The target was a DUF4440 domain-containing protein from Microbacterium testaceum.

Target sequence: MDTEAAWAAERALLRPDVRHDETALRTLLAPDFREFGQSGRAYDRNQMIAALLVSPGEDVPIHLSEQTTLPLGPDTVLLTYLLSHDGRLSRRSSVWRCADGEPRLVFHQGTSVGG

Starting minibinder sequence: RRRRVYAVREGNMLRVRVRDDDDDDDDDVYALFRIERDEDGNIDIVPESFVVDDEDIRKAVIRFMRRLIRAFRRNPDRDVDEIIEEVEN

Computed backbone of the complex, before any changes:
């Protein structure tokens, strides 16, 4: 299992150029991808790609902290971290499947933190 | 070739279509978005359905939506229908 590849993929998904690149998004998101957004809305892969593609780009600094890596199986890892974006904090969790060295995001959830 | 993207609003839902001057059936292209406002008046637009196979139409819808979302964010107190009309033109 290549946890460095999972972290590299997680950071790539935070980049504006990747978030507006439909081919890159379809490579990184698993066909069975699910996300629960901070508002409680559920997204599948196509809905998440559409949301990312239509969102206007912003050149705002992001910072990750409190990263943890928890292997869940031979090809599966849970990543968690605190994200600071535009003065807003959220806790993030991502489940990556890294079969054959190709990380695919299976699940993501963001939870708002006050302040 | 000139294609026109427009939106029909019903409440908090936006139905986005593309009109082609050469084809009367372009109005059958559907992308459906929801307008959401938080308690502070901040606007977000969330896709409900976005199944558009034609790549040029898909790009046109994406461009229109980016302009629309940006306009809503910059003008949180403006009338929604006025912003939509402005972005269409």
């Amino acid at each position: 299992m290549d946890t460095e590849a999972a972290w590299a993929a997680e950071r790539a998904l935070l980049r504006p150029d990747v978030r507006h690149d439909e081919t890159a998004l379809r490579t990184l998101l698993a066909p069975d991808f699910r996300e629960f957004g901070q508002s409680g809305r559920a997204y599948d892969r196509n809905q998440m790609i559409a949301a990312l593609l239509v969102s206007p780009g912003e050149d705002v600094p992001i910072h990750l902290s409190e990263q943890t890596t928890l292997p869940l199986g031979p090809d599966t890892v849970l990543l968690t971290y605190l994200l600071s974006h535009d003065g807003r904090l959220s806790r993030r969790s991502s489940v990556w499947r890294c079969a054959d060295g190709e990380p695919r995001l299976v699940f993501h959830q963001g939870t708002s933190v006050g302040g | 070739r000139r294609r026109r993207v427009y939106a029909v609003r019903e409440g908090n839902m936006l139905r986005v279509r593309v009109r082609d001057d050469d084809d009367d059936d372009d109005d059958d292209v559907y992308a459906l978005f929801r307008i959401e406002r938080d308690e502070d008046g901040n606007i977000d637009i969330v896709p409900e359905s976005f199944v558009v196979d034609d790549e040029d139409i898909r790009k046109a819808v994406i461009r229109f939506m980016r302009r629309l979302i940006r306009a809503f964010r910059r003008n949180p107190d403006r009338d929604v229908d006025e912003i939509i009309e402005e972005v269409e033109n």

All structures and effects described here came from computational prediction rather than measurement, and may not reflect real binding.

The replacements R58E, I62H and R66Y, all in the binder's first helix, were predicted to render it far less sticky toward the target. Binder R58 had formed a salt bridge with target E22, I62 had rested on target L53, and R66 had lain against target H20 and V54 while hydrogen bonding to the backbone of L53. The variant could not be placed reliably on the target, so its contacts were unknown. Charge repulsion from target E22 and loss of the backbone hydrogen bond were both plausible causes.

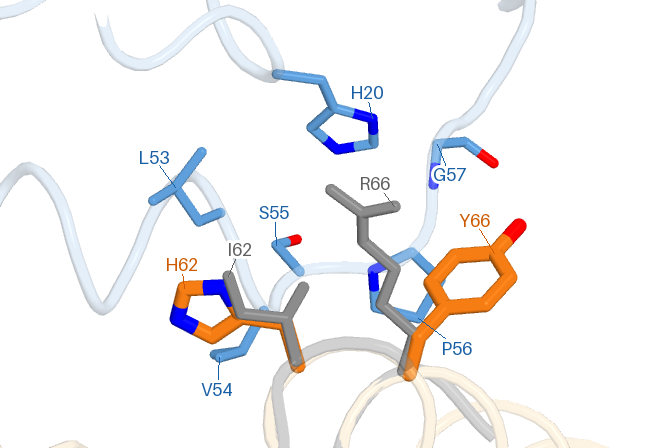
R66Y and I62H near target H20 and L53 to G57, with the variant laid onto the earlier pose, old side chains in gray, new ones in orange and target residues in blue. Dashes in these pictures mark polar contacts in a single prediction; a bond that most other predictions lack is treated as absent in the text.

As a variant of the starting design, D40Y with R58K and R73W was predicted to be a stronger binder. W73, in the first helix, exchanged the arginine's salt bridge with target E58 for packing against target P56, whose ring suits an aromatic face. K58 kept the bridge to target E22 without the arginine's close approach to the like-charged target R26. Loop position 40 had no stable contact before or after, and binder E48 lost its bridge to target R41. No single replacement could be credited, and all three were carried forward in the new best design so far.

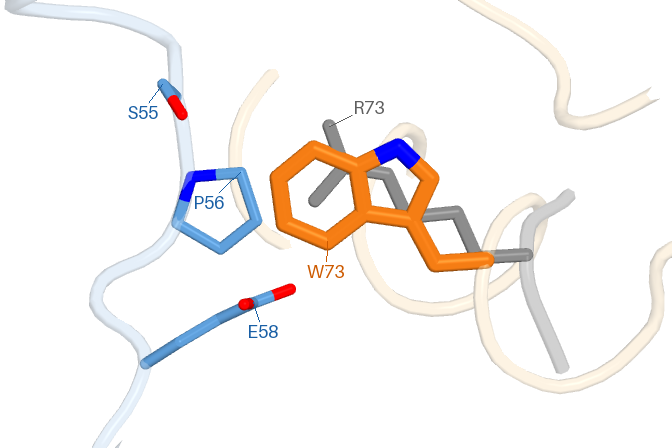
R73W beside target S55, P56 and E58.

In this binder, F33Y, N42Q and F50L sharply reduced predicted binding. Y33, in the third strand, still lay against target V54, but brought a polar hydroxyl to a nonpolar contact. In the fourth strand, the smaller L50 lost the phenylalanine's contact with target A50, while position 42 remained without a partner. Poorer coverage of the target's helix may have explained the decline, and the variant was discarded.

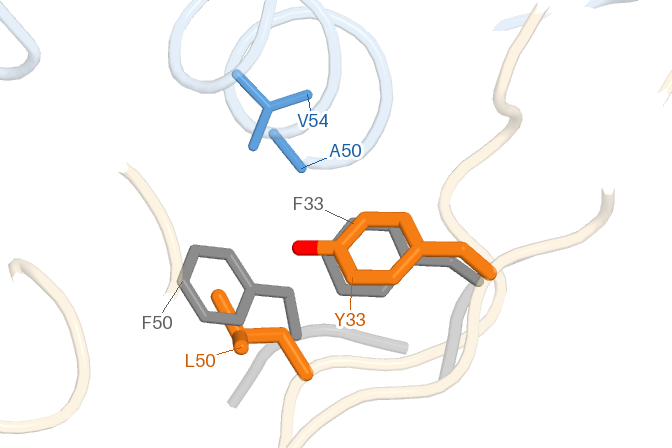
F33Y and F50L with target A50 and V54.

The binder bearing Y40H, P47T and R70K was expected to engage the target less tightly than the best design so far. Binder P47, in the fourth strand, had covered target A50 and A51, whereas threonine reached only A50. K70 preserved the arginine's contact with target P56, and position 40 still made no lasting contact. The proline ring may have fitted the small alanine side chains better than a polar, branched residue did.

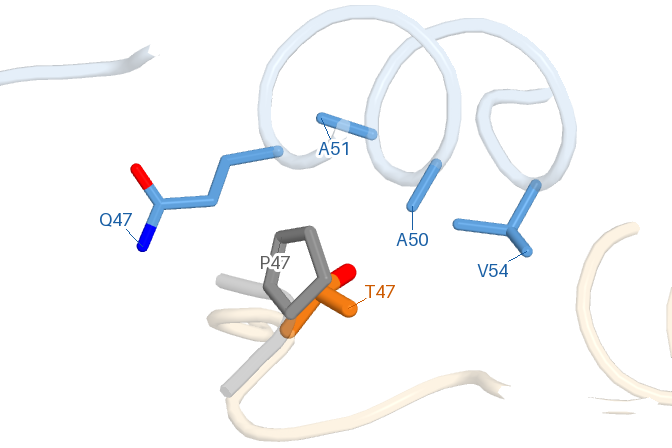
P47T with target Q47, A50, A51 and V54.

Together, D38H, D44A and K58E rendered the binder much less sticky in the prediction. In the best design so far, binder D44 in the fourth strand paired with target R41, and K58 with target E22, while D38 had no partner. No dependable binding arrangement emerged. As in the first variant, an acid at binder position 58 would have faced another acid, suggesting that a positive charge belonged there.

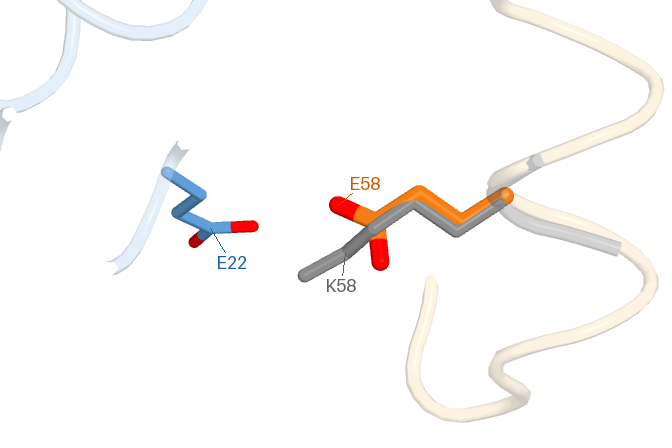
K58E and target E22, with the variant laid onto the earlier pose.

The variant combining D44E, K58R and R66K was modelled as a far weaker binder. R58 kept the bridge to target E22, but E44 lost the one to target R41. Binder R66 had by then spanned target H20, V54 and P56 and hydrogen bonded to the L53 backbone, whereas lysine retained only V54. Positive charge alone thus seemed insufficient at position 66, where arginine's flat guanidinium group could both pack and donate hydrogen bonds.

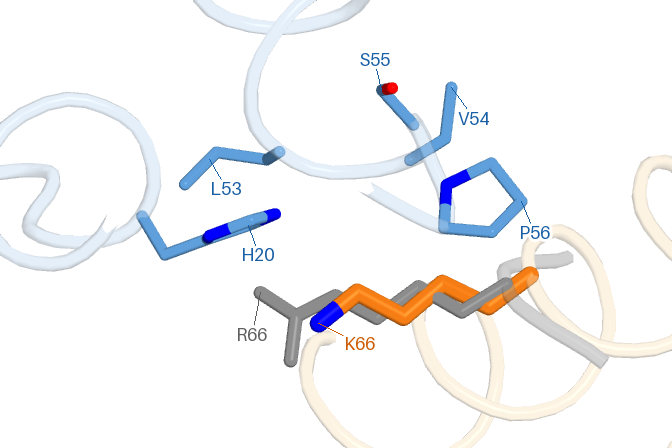
R66K with target H20 and L53 to P56.

Introducing R66S, I69Y and R70M into the first helix greatly reduced predicted binding. The short S66 touched only target V54 and lost the backbone hydrogen bond. Y69 added target S55 to the isoleucine's contacts with V54 and P56, and M70 stayed on P56. Any benefit from the larger residue at position 69 was apparently outweighed, most plausibly by the loss of R66.

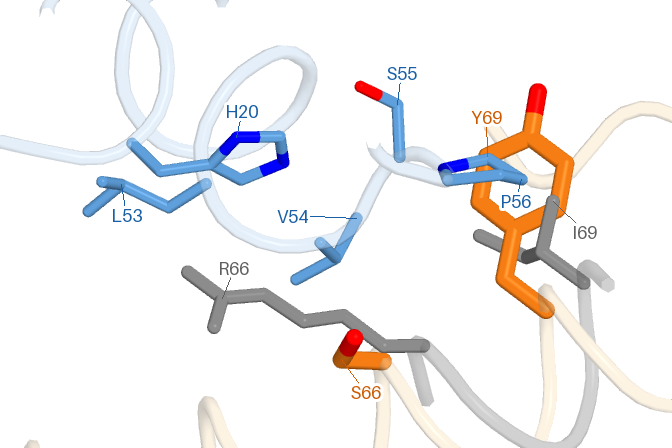
R66S and I69Y with target H20 and L53 to P56.

The binder bearing M13L, R19S and Y30V was predicted to engage the target about as tightly as the best design so far. None of these positions, in the second and third strands, contacted the target consistently before or after, which probably explained their tolerance. The replacements were not retained.

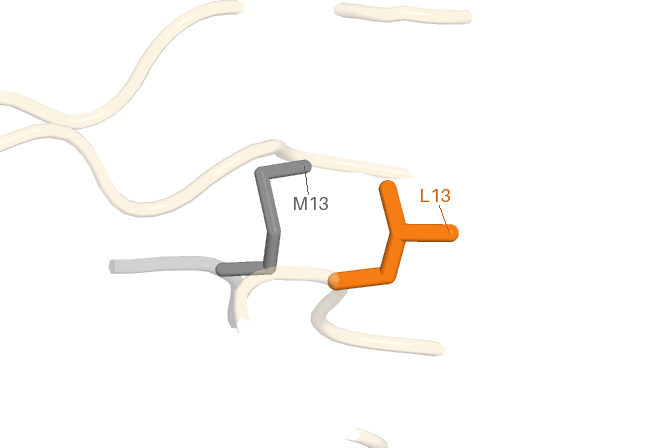
M13L, with no target residue close enough to be drawn.

E36Q, E39D and P47Q were expected to make the binder far less sticky. Neutralizing binder E36 in the third strand removed its salt bridge with target R41, and glutamine at binder position 47 kept target A50 but lost A51, as threonine had. Loop position 39 stayed out of contact. A new hydrogen bond from binder R70 to the backbone of target G57 evidently did not compensate.

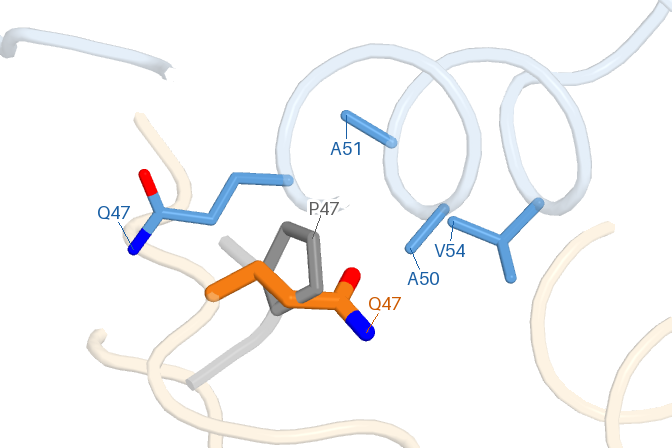
P47Q with target Q47, A50, A51 and V54.

As a variant of the best design so far, I35V with D44I and I69Q was a comparably effective binder in the model, and was not adopted. I44 gave up the bridge to target R41, Q69 kept target P56 but lost V54, and position 35 had no partner in either form. The lost contacts therefore seemed dispensable, which shifted suspicion in the earlier position 44 variants toward the accompanying replacements.

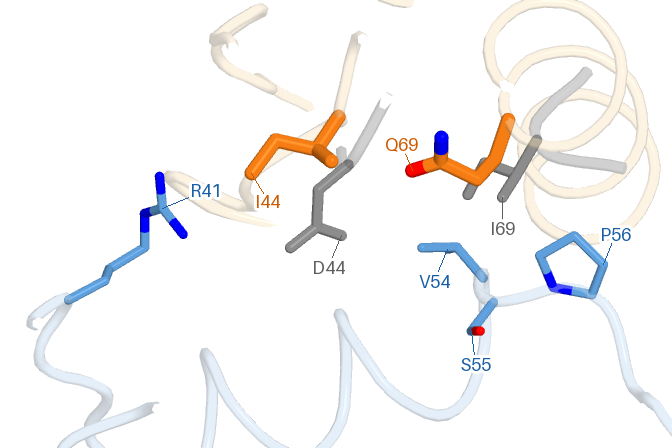
I69Q and D44I with target R41, V54, S55 and P56.

In the binder, E36R, M65F and I69V together caused a large fall in predicted binding. E36 had paired with target R41, M65 had lain on target V54, and I69 on V54 and P56. The model found no convincing placement for the variant. Arginine at position 36 could have repelled R41, and a rigid phenylalanine could have crowded V54, but these effects were not separable.

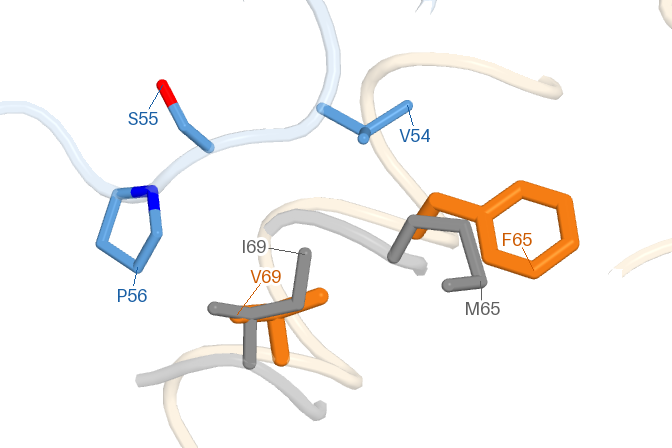
I69V and M65F with target V54, S55 and P56.

The binder bearing F33W, E39N and W73Y was computed to engage the target less tightly than the best design so far. W33 reached target A50 as well as V54, Y73 remained on target P56, and position 39 stayed unengaged. Elsewhere, binder E48 regained its bridge to target R41, while R66 lost P56. These mixed changes did not clearly explain the decline, although the smaller ring at position 73 may have covered the proline less well.

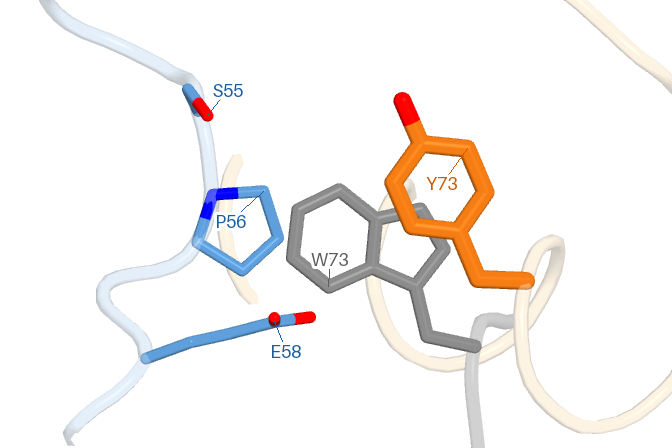
W73Y beside target S55, P56 and E58.

D44S, R66L and R70Q rendered the binder far less sticky according to the prediction. They removed the acid paired with target R41 and both helix arginines that had lain against target P56, and the resulting complex was too uncertain to read. Leucine could not have supplied the side-chain hydrogen bond to target L53, again implicating position 66.

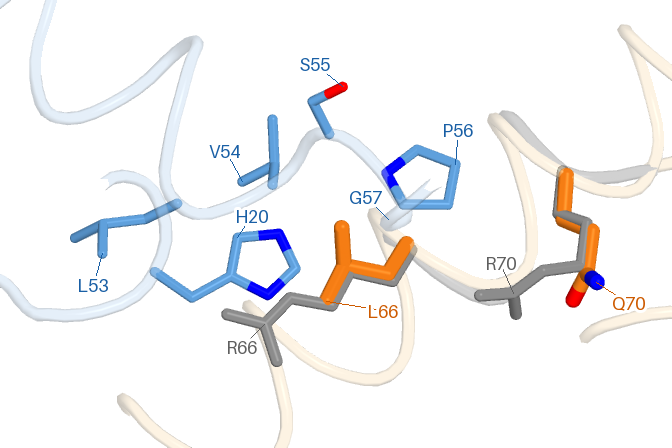
R66L and R70Q near target H20 and L53 to G57, with the variant laid onto the earlier pose.

The variant with R34Y, R70Y and W73P was predicted to be a much weaker binder. Y34, in the third strand, removed a positive charge from beside target R41 but formed no stable contact. Positions 70 and 73 both lost target P56, as did the unchanged R66. Proline lacks a backbone amide hydrogen and may have distorted the end of the helix that held this target loop.

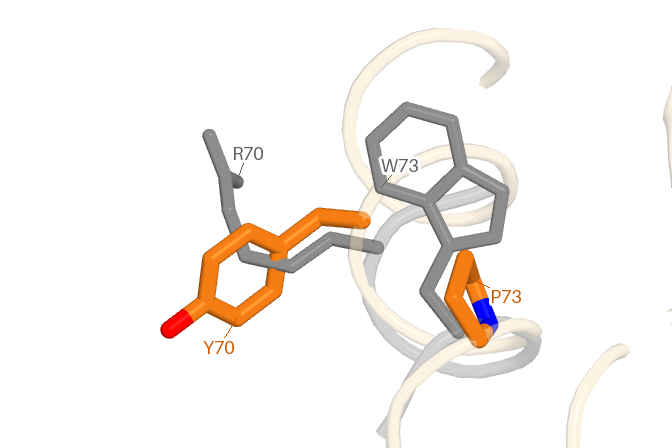
W73P and R70Y, with the old binder laid onto the new pose and no target residue close enough to be drawn.

Combining F33Y, E36D and D44N strongly reduced predicted binding. The shorter D36 still paired with target R41, whereas N44 did not. Y33 only grazed target V54, and binder F50 lost target A50. Both variants containing F33Y had thus fared badly and lost that A50 contact, suggesting that the hydroxyl was unwelcome, although it was never tested alone.

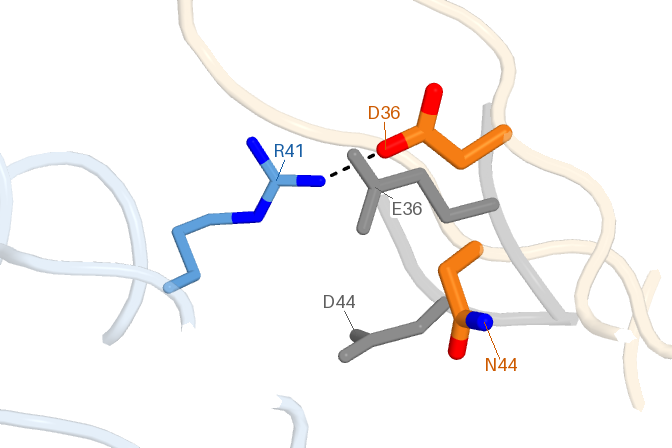
E36D and D44N with target R41.

The binder bearing D28E, N42K and I45L was predicted to engage the target more tightly than the best design so far. Where asparagine had found no partner, K42 in the fourth strand formed a salt bridge with target E58, despite lying near the positive target R88. Positions 28 and 45 remained out of contact. The new bridge was the likeliest explanation, though it was not isolated, and all three replacements were carried forward.

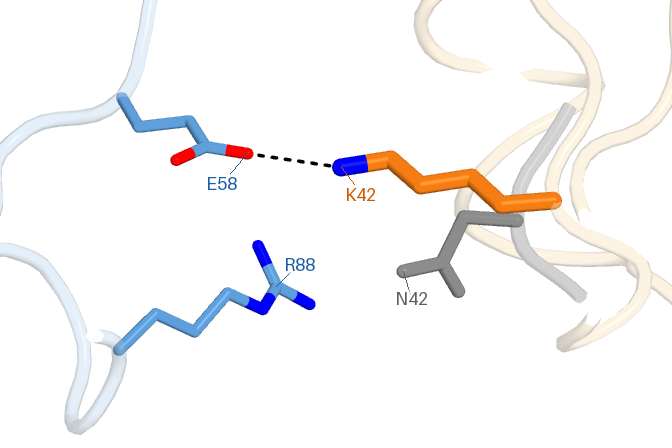
N42K with target E58 and R88.

Relative to this new best design, E48D, F50Y and R66A were expected to leave the binder far less sticky. Binder E48 had only brushed target Q47, F50 had rested on target A50, and R66 had made its broad contact around target V54. No trustworthy complex was obtained. Alanine removed nearly all of the side chain at position 66, a plausible cause given the earlier variants there.

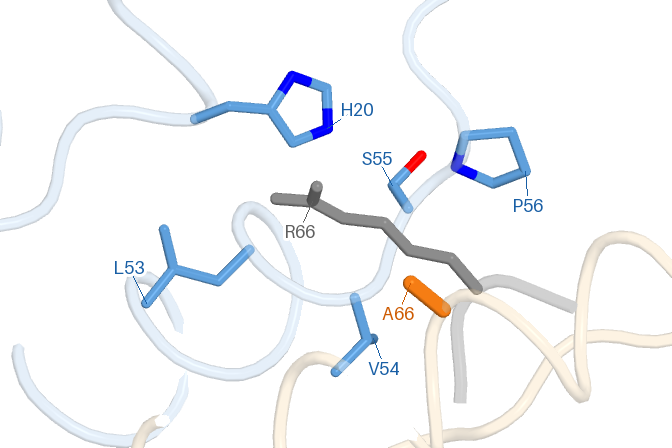
R66A with target H20 and L53 to P56.

As a variant of the best design so far, R17K with K59A and N75H was predicted to bind about equally well, and was set aside. These positions, in the second strand, first helix and a loop respectively, had no persistent target contacts with either old or new side chains.

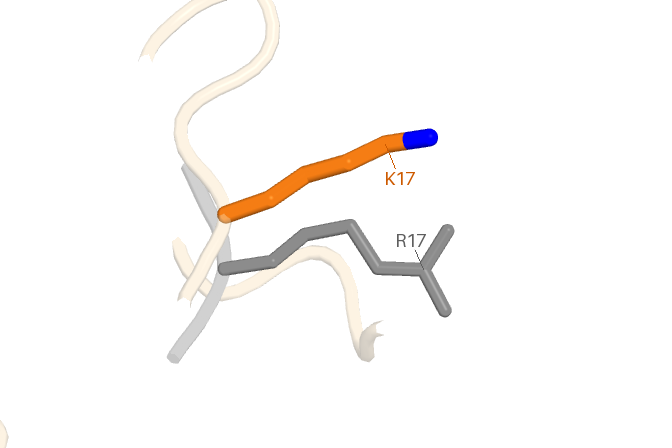
R17K, with no target residue close enough to be drawn.

In this binder, R17K, I69L and V80F did not appreciably alter predicted binding, and were not kept. L69 retained target P56 but lost V54, as glutamine had, again suggesting that its V54 contact was optional. Position 17 and position 80, in the second helix, stayed clear of the target.

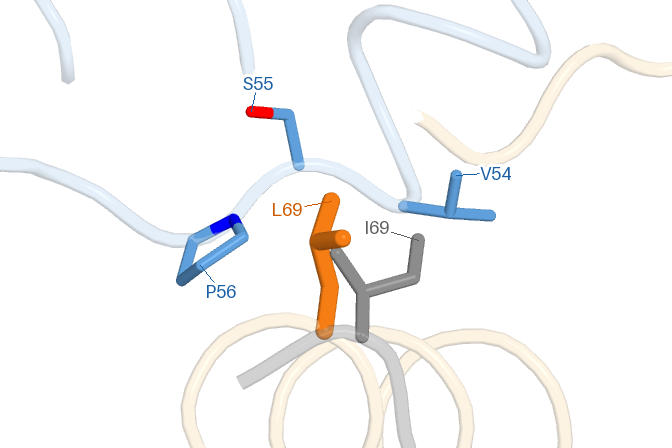
I69L with target V54, S55 and P56.

The best design overall carried D28E, D40Y, N42K, I45L, R58K and R73W. It had a confidently modelled interface and was predicted to bind far better than the starting design.

Final sequence: RRRRVYAVREGNMLRVRVRDDDDDDDDEVYALFRIERDEYGKIDLVPESFVVDDEDIKKAVIRFMRRLIRAFWRNPDRDVDEIIEEVEN

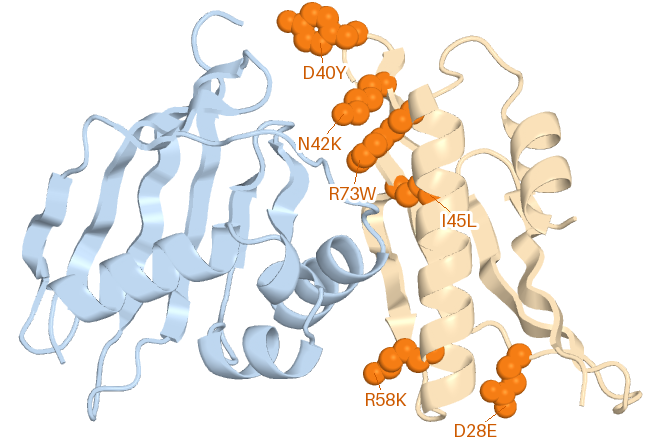
The final complex, with the target in pale blue, the binder in pale orange and side chains that differ from the start as orange spheres.

The predictions favored a binder that covered the target's largely nonpolar stretch from A50 to P56. Arginine at binder position 66 had the strongest support, since it combined packing with a hydrogen bond to the target L53 backbone and every variant lacking it fared far worse. Around it, the favored binder residues were nonpolar F33, I62 and M65 against target L53 and V54, P47 and F50 against the target's alanines, and R70 and the large aromatic W73 against target P56. Binder V46, which lay on target R41 and Y43, was never varied.

Around this patch, the predictions favored complementary charges, with binder E36 facing target R41, K58 facing target E22, and K42 facing target E58. Binder position 69 accepted glutamine or leucine, and the acid at position 44 appeared expendable. The changes to avoid were replacing R66, reversing the charge at position 36 or 58, adding a hydroxyl to F33, replacing P47 with a polar residue, and putting proline at position 73. Because replacements were always tested in groups, each of these preferences remained an inference.